Engineer: Which surface of the target does this antibody Fv cover?

Analyst: It covers a patch of strands and adjoining loops on the HIT domain of NitFhit, the nitrilase and fragile histidine triad fusion protein of Caenorhabditis elegans. The patch mixes hydrophobic side chains with charged ones. Every structure and binding outcome discussed here is computed rather than measured.

Engineer: The target sequence is: GGLKFARFNIPADHIFYSTPHSFVFVNLKPVTDGHVLVSPKRVVPRLTDLTDAETADLFIVAKKVQAMLEKHHNVTSTTICVQDGKDAGQTVPHVHIHILPRRAGDFGD

The starting binder is: VH: QVQLQQSGPRLVRPSQTLSLTCAISGDSVNKFMTVWSWIRQSPSRGLEWLGRTSSSRYVKNKYAVSVESRITVNPDTSRNQFTLQLNSVTPEDTALYYCARSNAWQVFSLTFDYWGQGTLVTVSS VL: QSALTQPASVSGSPGQSITISCTGTSSDIDDINVFHWYQQHPDKAPKVLLYEDIERPSGVSSRFSGSKSGNTASLTISGLQAEDQADYHCQSLDDDARVVFGGGTKLTVL

Predicted starting complex, target first:
């Protein structure tokens, strides 16, 4: 029991929210703290390959996850990032949104 | 173009501290979600990752179990570099030392896309 | 002390195919283990050959391919050429997000 992220299986205990079109998971081997990913359930490599319904659901889920993580981490800012395509830094060929709660002074400017 | 330029001693005596520096050009040690590692190589052990640091607070410093009691890796913002300090060295620490960059945006792992030139460090009396 | 096991050496003749294996020991998370491969020529730093088990960076020949079955990753080099003579290293993360490398495999082209 899990969901596909490209050719990888994401175990159910790493998935903490889903809708009919999208799921939310933590990194398989987290190098970072508080870094969450939101992905469509359909395995597609490019954001522009999503249907309008999938796109809407994906970003609505990202918004909900942002709100939850800001409350959990007691912060008021979030970085939301999509690296779409290899030249943009996408290493896994499956659409995913990076959600990272932010705090003043959390990197060296 | 990103370049990692290493400097430091070639000979260190047992029980001393090995200190190496990796100067960065074409990039910033403070670049968001960027990870800076030290890796060493010897004929008997092959490549051995020693540890990592980042200027991003999301990326905690992490060290290999084999050296974690003796190692420190830190960024140096003022000089756009990062450093390795390995305390209480023995001849078993003789190796070719590399610095390397990776990207914490990667979902499953860290891939090292840029490496320094390597510094051969001999630990002997 | 690597958590990843590779053969110490392999050899082949030009035009042949060879395979280098890499077996991990982190059984608790085998479903999410991801392996990368580096090629290292003498006196040079390693460079990425394959990432995420099977993906080739731009500029890497399709003669290099990867696969994974369970906790074992494989690098296959088809149409072996003299320039393929090098050391090959596999790499992954362990359960605590520490980087681990295999012991390395020296490929000799005869």
């Amino acid at each position: 029991g899990g969901l596909k992220f490209a050719r990888f299986n994401i175990p159910a205990d790493h998935i903490f929210y889903s809708t009919p079109h999208s799921f939310v998971f933590v990194n398989l081997k987290p190098v970072t703290d508080g870094h969450v990913l939101v992905s469509p359930k359909r395995v597609v490599p490019r954001l522009t390959d999503l249907t309008d319904a999938e796109t809407a659901d994906l970003f609505i889920v990202a918004k909900k996850v942002q709100a939850m993580l800001e409350k959990h981490h007691n912060v008021t800012s979030t970085t939301i990032c999509v690296q779409d395509g290899k030249d943009a830094g996408q290493t896994v060929p499956h659409v995913h949104i990076h959600i990272l709660p932010r705090r003043a002074g959390d990197f060296g400017d | 173009q990103v370049q990692l330029q290493q400097s430091g001693p070639r000979l260190v005596r047992p029980s001393q501290t090995l200190s190496l520096t990796c100067a960065i050009s074409g990039d910033s040690v403070n670049k968001f979600m960027t990870v800076w590692s030290w890796i060493r190589q010897s004929p008997s052990r092959g490549l051995e990752w020693l540890g990592r640091t980042s200027s991003s607070r999301y990326v905690k410093n992490k060290y290999a179990v084999s050296v974690e009691s003796r190692i420190t890796v830190n960024p140096d913002t003022s000089r756009n570099q990062f450093t390795l300090q390995l305390n209480s060295v023995t001849p078993e620490d003789t190796a070719l030392y590399y610095c390397a960059r990776s990207n914490a945006w990667q979902v499953f792992s860290l891939t090292f896309d840029y490496w320094g030139q390597g510094t051969l460090v001999t630990v002997s009396s | 002390q690597s958590a990843l096991t590779q053969p110490a050496s392999v050899s082949g003749s030009p035009g042949q195919s060879i395979t280098i294996s890499c077996t991990g020991t982190s059984s608790d998370i085998d479903d999410i283990n991801v392996f990368h491969w580096y090629q290292q020529h003498p006196d040079k730093a390693p460079k990425v050959l394959l990432y995420e088990d099977i993906e080739r960076p731009s500029g890497v020949s399709s003669r290099f391919s990867g696969s994974k079955s369970g906790n074992t990753a494989s690098l296959t080099i088809s149409g072996l050429q003299a320039e393929d003579q090098a050391d090959y290293h596999c790499q992954s993360l362990d359960d605590d997000a520490r980087v681990v490398f295999g012991g390395g495999t020296k490929l000799t082209v005869l």

H: and L: mark the binder's heavy and light chains, and target residues have no prefix. Numbering runs sequentially along each chain, without an antibody numbering scheme. Each variant is compared with the parent sequence, meaning the best design so far.

Is binding worse or better with H:N30G and H:S55R?

Analyst: Neither; predicted binding is about unchanged, so the parent sequence stays. In CDR-H1, glycine gives up most of the contact H:N30 has with G108. In CDR-H2, H:R55 packs against that same residue and adds a backbone hydrogen bond, where serine only grazes it. The loss and gain may cancel.

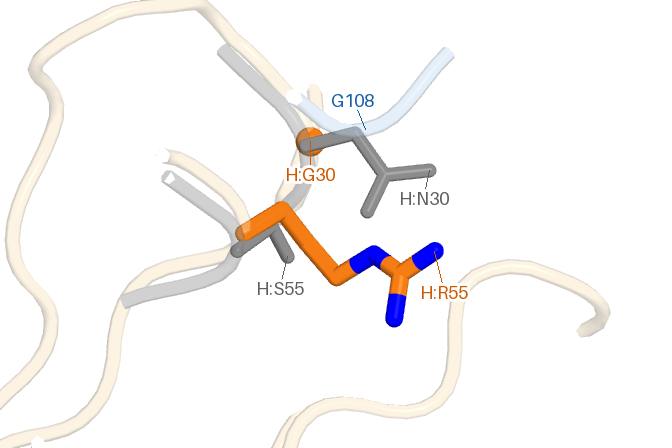
H:S55R and H:N30G beside target G108, with old side chains gray, new ones orange and target residues blue. Each close-up shows one of several predicted models, with close polar atoms joined by dashes; the discussion ignores those that don't recur across predictions.

Engineer: Can you tell me how binding shifts, if at all, with H:Y58I and H:W105L?

Analyst: It shifts upward in the prediction, and both mutations are carried forward. In CDR-H2, H:I58 keeps the backbone bond to D33 and contact with L100 and D106, but loses tyrosine's hydrogen bonds to P101, R102 and D106. In CDR-H3, H:L105 meets C81, Q83 and H98, as tryptophan does. Smaller aliphatic side chains may fit more comfortably, though neither mutation can be credited alone.

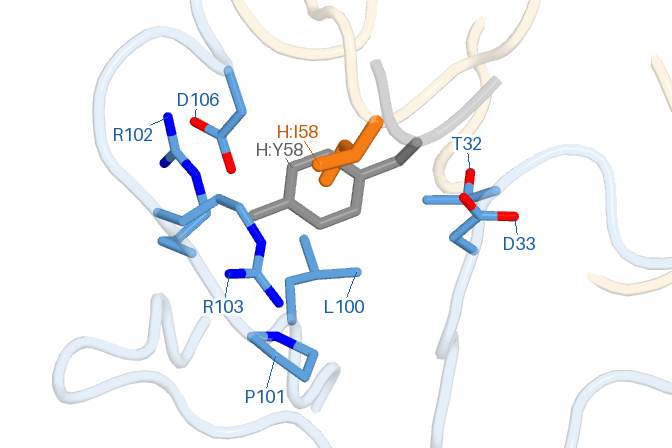
H:Y58I among target T32, D33, L100, P101, R102 and D106.

Engineer: Claim: the H:S55L variant and the parent sequence bind about equally. True or false?

Analyst: False; the variant is predicted to bind better and becomes the parent sequence. Leucine retains the backbone bond that serine now makes with G108 and also rests against that residue, while H:R57 gains a hydrogen bond to it. This plausibly steadies the end of the target chain.

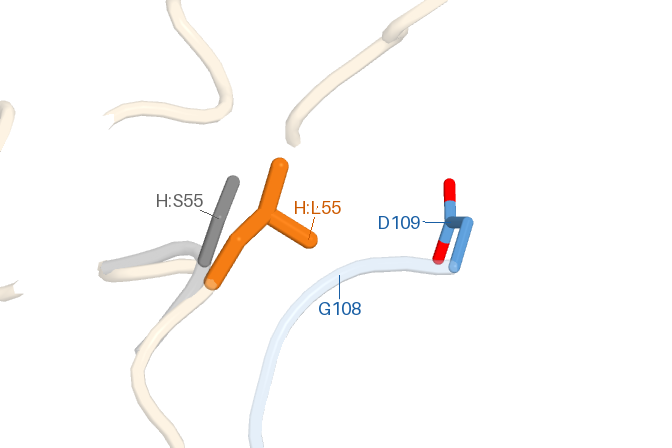
H:S55L beside target G108 and D109.

Engineer: Tell me what L:D94Y does to affinity.

Analyst: It lowers predicted affinity, so aspartate stays. Either residue at this CDR-L3 position only brushes K29. Losing a negative charge near that lysine may matter, and H:L55 and H:R57 lose contacts with G108, but the local contacts offer no clear explanation.

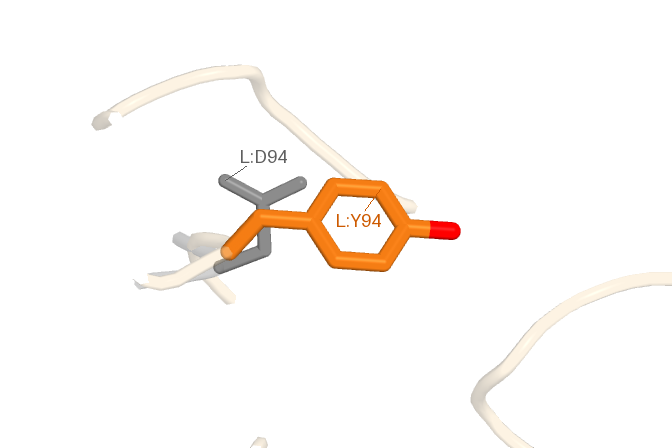
L:D94Y, with no target residue close enough to draw.

Engineer: Does H:R52E make the binder stickier?

Analyst: No, it is modelled as less sticky and is dropped. H:R52 in CDR-H2 lightly touches V31, whereas glutamate has no steady target contact. That is a small direct loss, so the charge reversal may act through the surrounding loops: H:M33 and H:I58 both come away from T32.

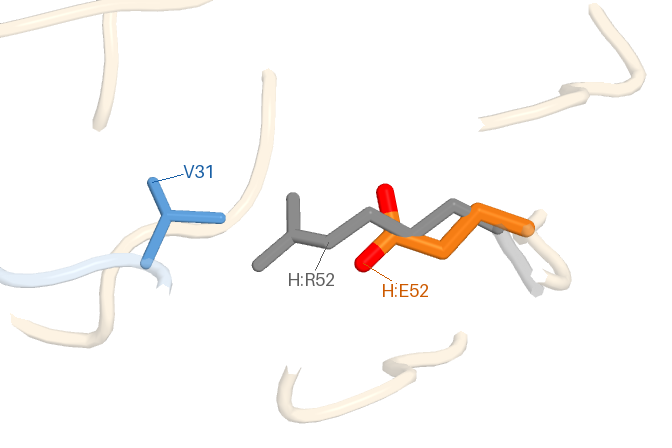
H:R52E near target V31.

Engineer: Is binding worse or better with H:R57T?

Analyst: Worse, by prediction, so arginine stays. Threonine preserves this CDR-H2 position's contacts with G105 and D106 but lacks the hydrogen bond to G108. Meanwhile H:F32 leaves T79, L100 and R102. A short, branched side chain may change how the neighbouring loops sit.

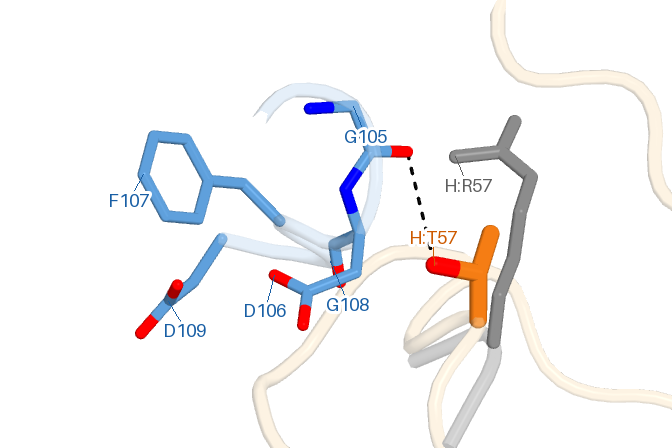
H:R57T along target G105 through D109.

Engineer: How does binding shift, if at all, with H:Q106Y, H:F108Y and L:Y51W?

Analyst: Predicted binding shifts far downward, and none is kept. H:Y106 in CDR-H3 and L:W51 in the framework still lie against T91. H:Y108 keeps F5 and F8 and picks up L28, but loses phenylalanine's contacts with I10, F25 and N27. A hydroxyl may suit this largely hydrophobic pocket poorly, although added bulk around T91 could also be responsible.

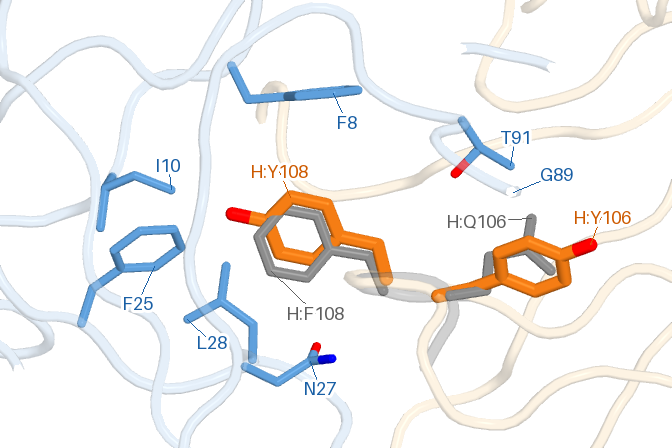
H:F108Y and H:Q106Y with target F8, I10, F25, N27, L28 and T91.

Engineer: Claim: the L:A97N variant and the parent sequence bind about equally. True or false?

Analyst: True, as computed, and alanine stays. In CDR-L3, alanine sits against P30 and V31, while asparagine instead hydrogen-bonds to the P30 backbone. Exchanging a small nonpolar contact for a polar one seems an even trade.

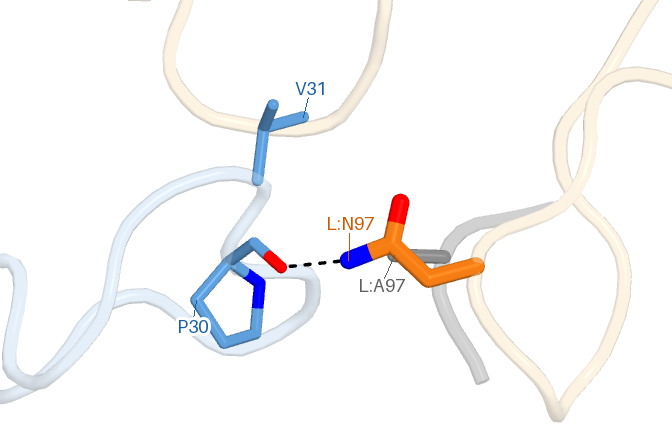
L:A97N beside target P30 and V31.

Engineer: Tell me what H:I58S does to affinity.

Analyst: It lowers modelled affinity, so isoleucine is retained. Serine holds the backbone bond to D33 but loses the packing against T32, L100 and D106. This suggests the position needs a side chain large enough to reach those residues.

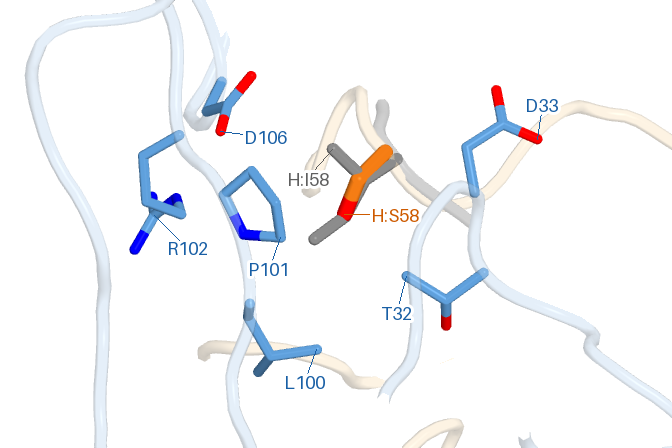
H:I58S among target T32, D33, L100 and D106.

Engineer: Do H:K60S and L:Y51T make the binder stickier?

Analyst: No, it is predicted to be about equally sticky, and neither is adopted. In CDR-H2, H:S60 loses lysine's salt bridge with D33 but adds a hydrogen bond to the V31 backbone. L:T51 keeps little of tyrosine's contact with T91. Neither original contact appears indispensable.

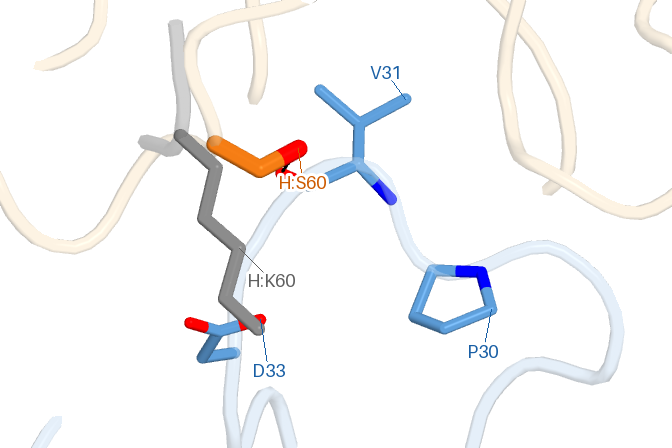
H:K60S with target P30, V31 and D33.

Engineer: Is binding worse or better with H:L55S, H:S56D and H:S109G?

Analyst: Slightly better in the prediction, and all three enter the parent sequence. Returning to H:S55 gives up the hold on G108. H:D56 forms a salt bridge with R102, where serine only skims D106 and F107, though it also brings a negative charge near D106. Neither H:S109 nor H:G109 in CDR-H3 has a steady target contact. The salt bridge is a plausible contributor, but its effect is not isolated.

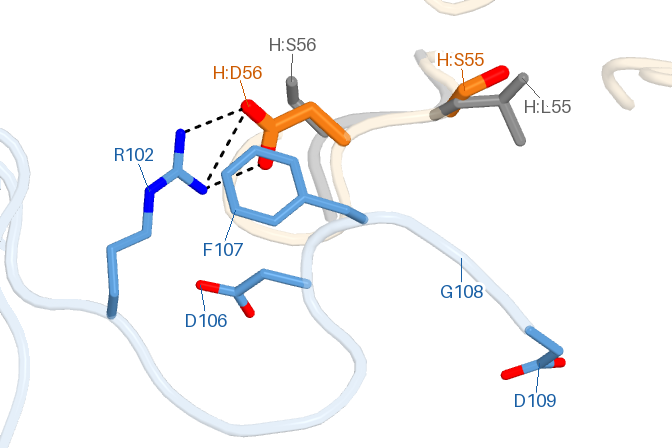
H:L55S and H:S56D near target R102, D106, F107 and G108.

Engineer: Could you tell me how binding shifts, if at all, with H:F32K?

Analyst: It doesn't shift appreciably in the model, so phenylalanine stays. This CDR-H1 residue trades packing against T79 and C81 for contact with F107 and a hydrogen bond to its backbone. The new partner may compensate for the old ones.

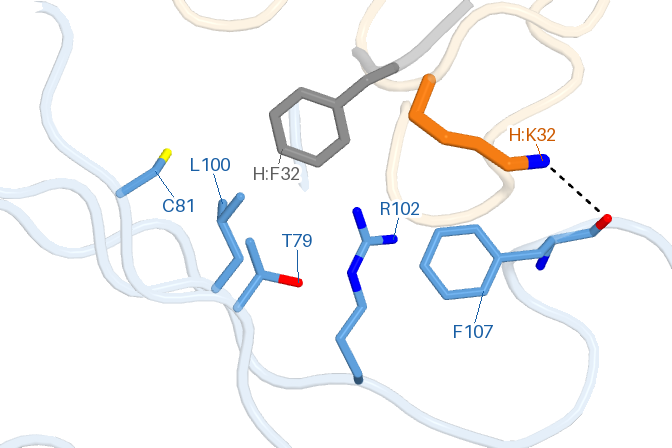
H:F32K with target T79, C81 and F107.

Engineer: Claim: the variant with H:F32S and L:D94Q binds about as well as the parent sequence. True or false?

Analyst: True, by prediction, and neither is carried forward. H:S32 replaces the ring's contacts at T79 and C81 with a hydrogen bond to R102. L:Q94, like aspartate, hardly reaches K29. Since glutamine is neutral too, charge loss alone probably does not explain the L:D94Y result.

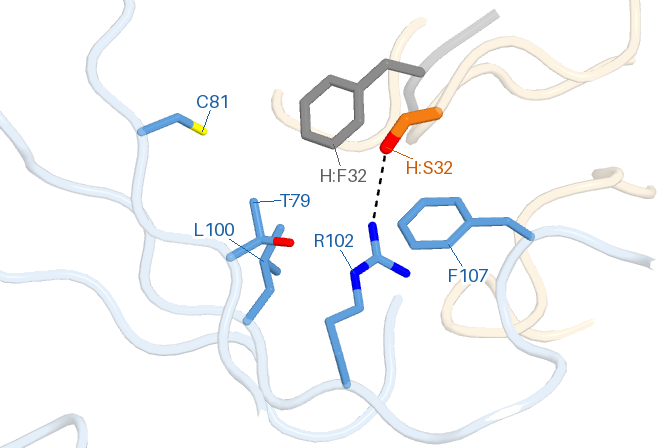
H:F32S with target T79, C81 and R102.

Engineer: Tell me what L:V99S does to affinity.

Analyst: It raises predicted affinity slightly and joins the parent sequence. Neither valine nor serine at this CDR-L3 position touches the target consistently, and elsewhere H:V59 loses its packing against T32. The contacts do not explain the gain.

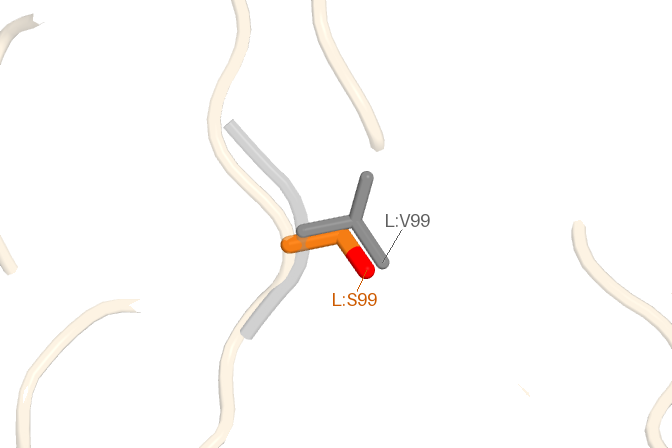
L:V99S, with no target residue near enough to show.

Engineer: Does H:I58R make the binder stickier?

Analyst: No, it is expected to be about equally sticky, so isoleucine stays. Arginine keeps the D33 backbone bond and exchanges packing against T32, L100 and R102 for contact and a salt bridge with D106. It also approaches the positive R103, which may offset some of that attraction. Unlike serine, it offers replacements for the contacts it loses.

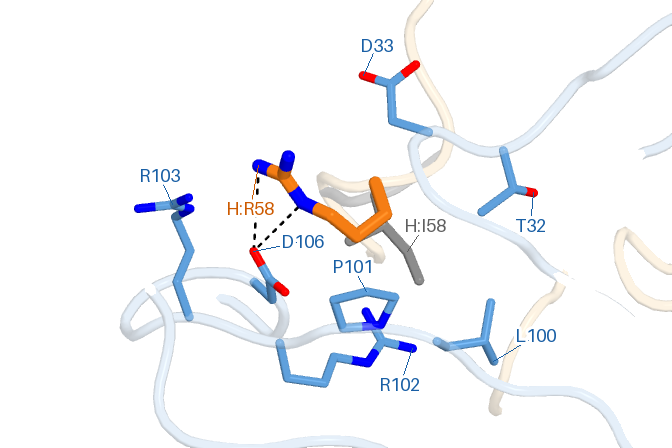
H:I58R among target T32, D33, L100, R102, R103 and D106.

Engineer: Is binding worse or better with H:L105F and L:D30E?

Analyst: Worse, as modelled, and both are dropped. H:F105 retains C81, Q83 and H98 and reaches L100, but H:F32 loses T79 and C81. In CDR-L1, L:E30 swaps a faint contact with N9 for faint ones with P11 and L28. The ring may crowd its neighbours, consistent with the gain in the variant containing H:W105L, though both comparisons include another mutation.

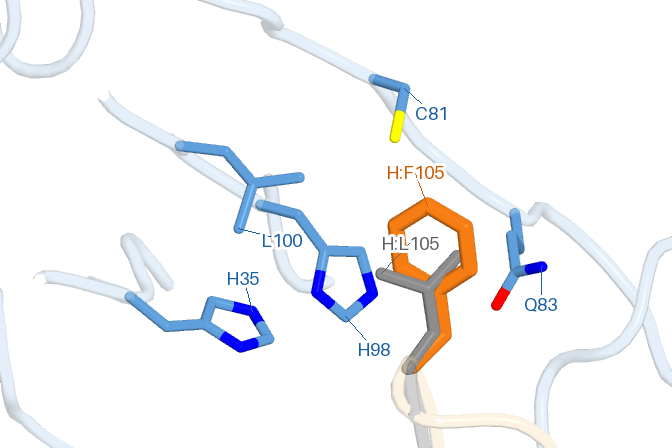
H:L105F among target H35, C81, Q83, H98 and L100.

Engineer: How does binding shift, if at all, with H:R57M?

Analyst: Predicted binding holds about level, and arginine stays. Methionine makes the same backbone bond and packing with D106. Set beside the threonine result in an earlier parent sequence, this suggests that a long, flexible side chain matters more here than positive charge.

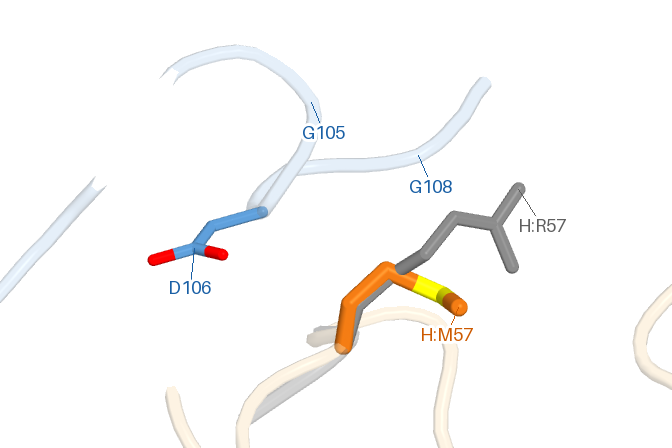
H:R57M beside target G105, D106 and G108.

Engineer: Claim: the variant with H:D56S, H:I58Y and L:I32V binds about as well as the parent sequence. True or false?

Analyst: False; it is predicted to bind worse and is set aside. H:S56 rests against F107 but loses the R102 salt bridge. H:Y58 regains hydrogen bonds to P101, R102 and D106 while losing L100. In CDR-L1, L:V32 still meets L28 and K29 but lacks isoleucine's backbone bond to K29. The extra tyrosine bonds apparently do not cover the losses, though no single mutation can be blamed.

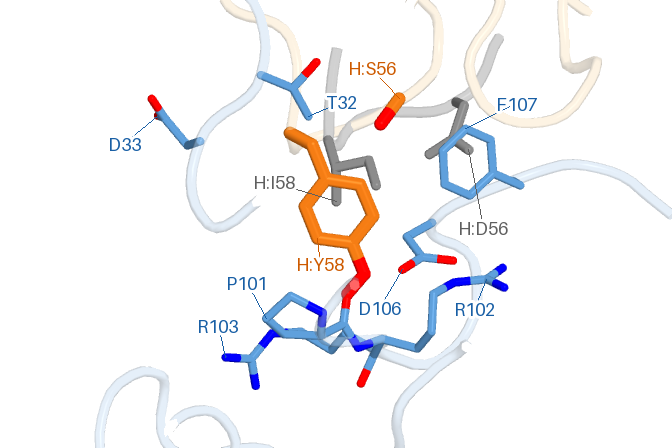
H:I58Y and H:D56S with target T32, D33, P101, R102, D106 and F107.

Engineer: Tell me what H:V59I and L:I29V do to affinity.

Analyst: They leave computed affinity about unchanged, and neither is kept. In CDR-H2, H:I59 turns valine's glancing contact with T32 into packing. In CDR-L1, L:V29 remains at the fringe near P11. These positions seem to tolerate a small change in size.

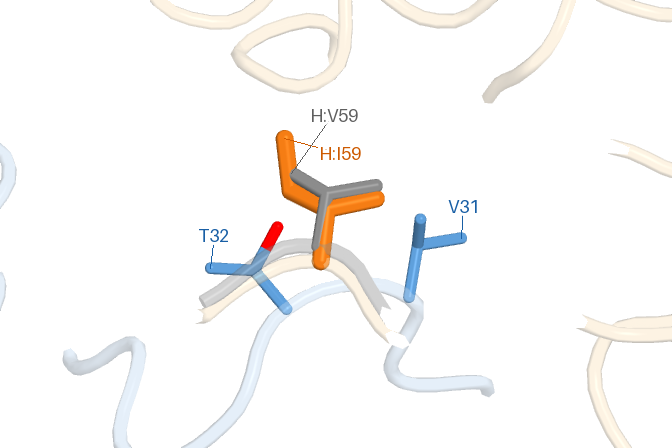
H:V59I beside target V31 and T32.

Engineer: Which design comes out best overall?

Analyst: The one carrying H:S56D, H:Y58I, H:W105L, H:S109G and L:V99S. It is predicted to bind far better than the starting binder, and its interface is modelled with confidence.

Its sequence is: VH: QVQLQQSGPRLVRPSQTLSLTCAISGDSVNKFMTVWSWIRQSPSRGLEWLGRTSSDRIVKNKYAVSVESRITVNPDTSRNQFTLQLNSVTPEDTALYYCARSNALQVFGLTFDYWGQGTLVTVSS VL: QSALTQPASVSGSPGQSITISCTGTSSDIDDINVFHWYQQHPDKAPKVLLYEDIERPSGVSSRFSGSKSGNTASLTISGLQAEDQADYHCQSLDDDARSVFGGGTKLTVL

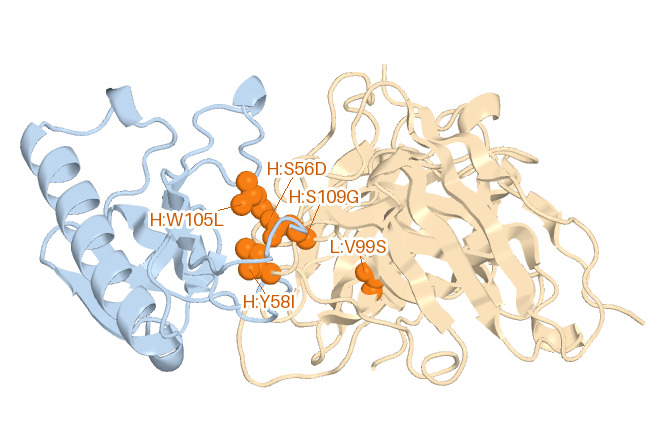
The whole final complex, with the target pale blue, the binder pale orange and side chains that differ from the start as orange spheres.

Engineer: What does this target want from a binder?

Analyst: The predictions favor a hydrophobic CDR-H3 laid against the target's strands. H:L105 sits on C81, Q83 and H98, H:V107 on F5 and L37, and H:F108 on F5 and F8. Leucine at H:105 and phenylalanine at H:108 look preferable to the larger residues tried, although that evidence comes from combined mutations.

In CDR-H2, they favor backbone bonds to D33 and D106 supported by substantial side chains: isoleucine or arginine at H:58, and a long residue such as arginine or methionine at H:57. Aspartate at H:56, facing R102, probably helps. The light chain completes the modelled interface, with L:D53 pairing with R7 and L:I32, L:N33, L:L93 and L:D95 gathering around K29. Serine at L:99 is slightly favored despite having no steady contact, while H:32, H:59, H:60 and L:97 tolerate the alternatives tried.

The predictions argue against serine at H:58, threonine at H:57, glutamate at H:52 and tyrosine at L:94, and most strongly against combining larger aromatic residues at H:106, H:108 and L:51.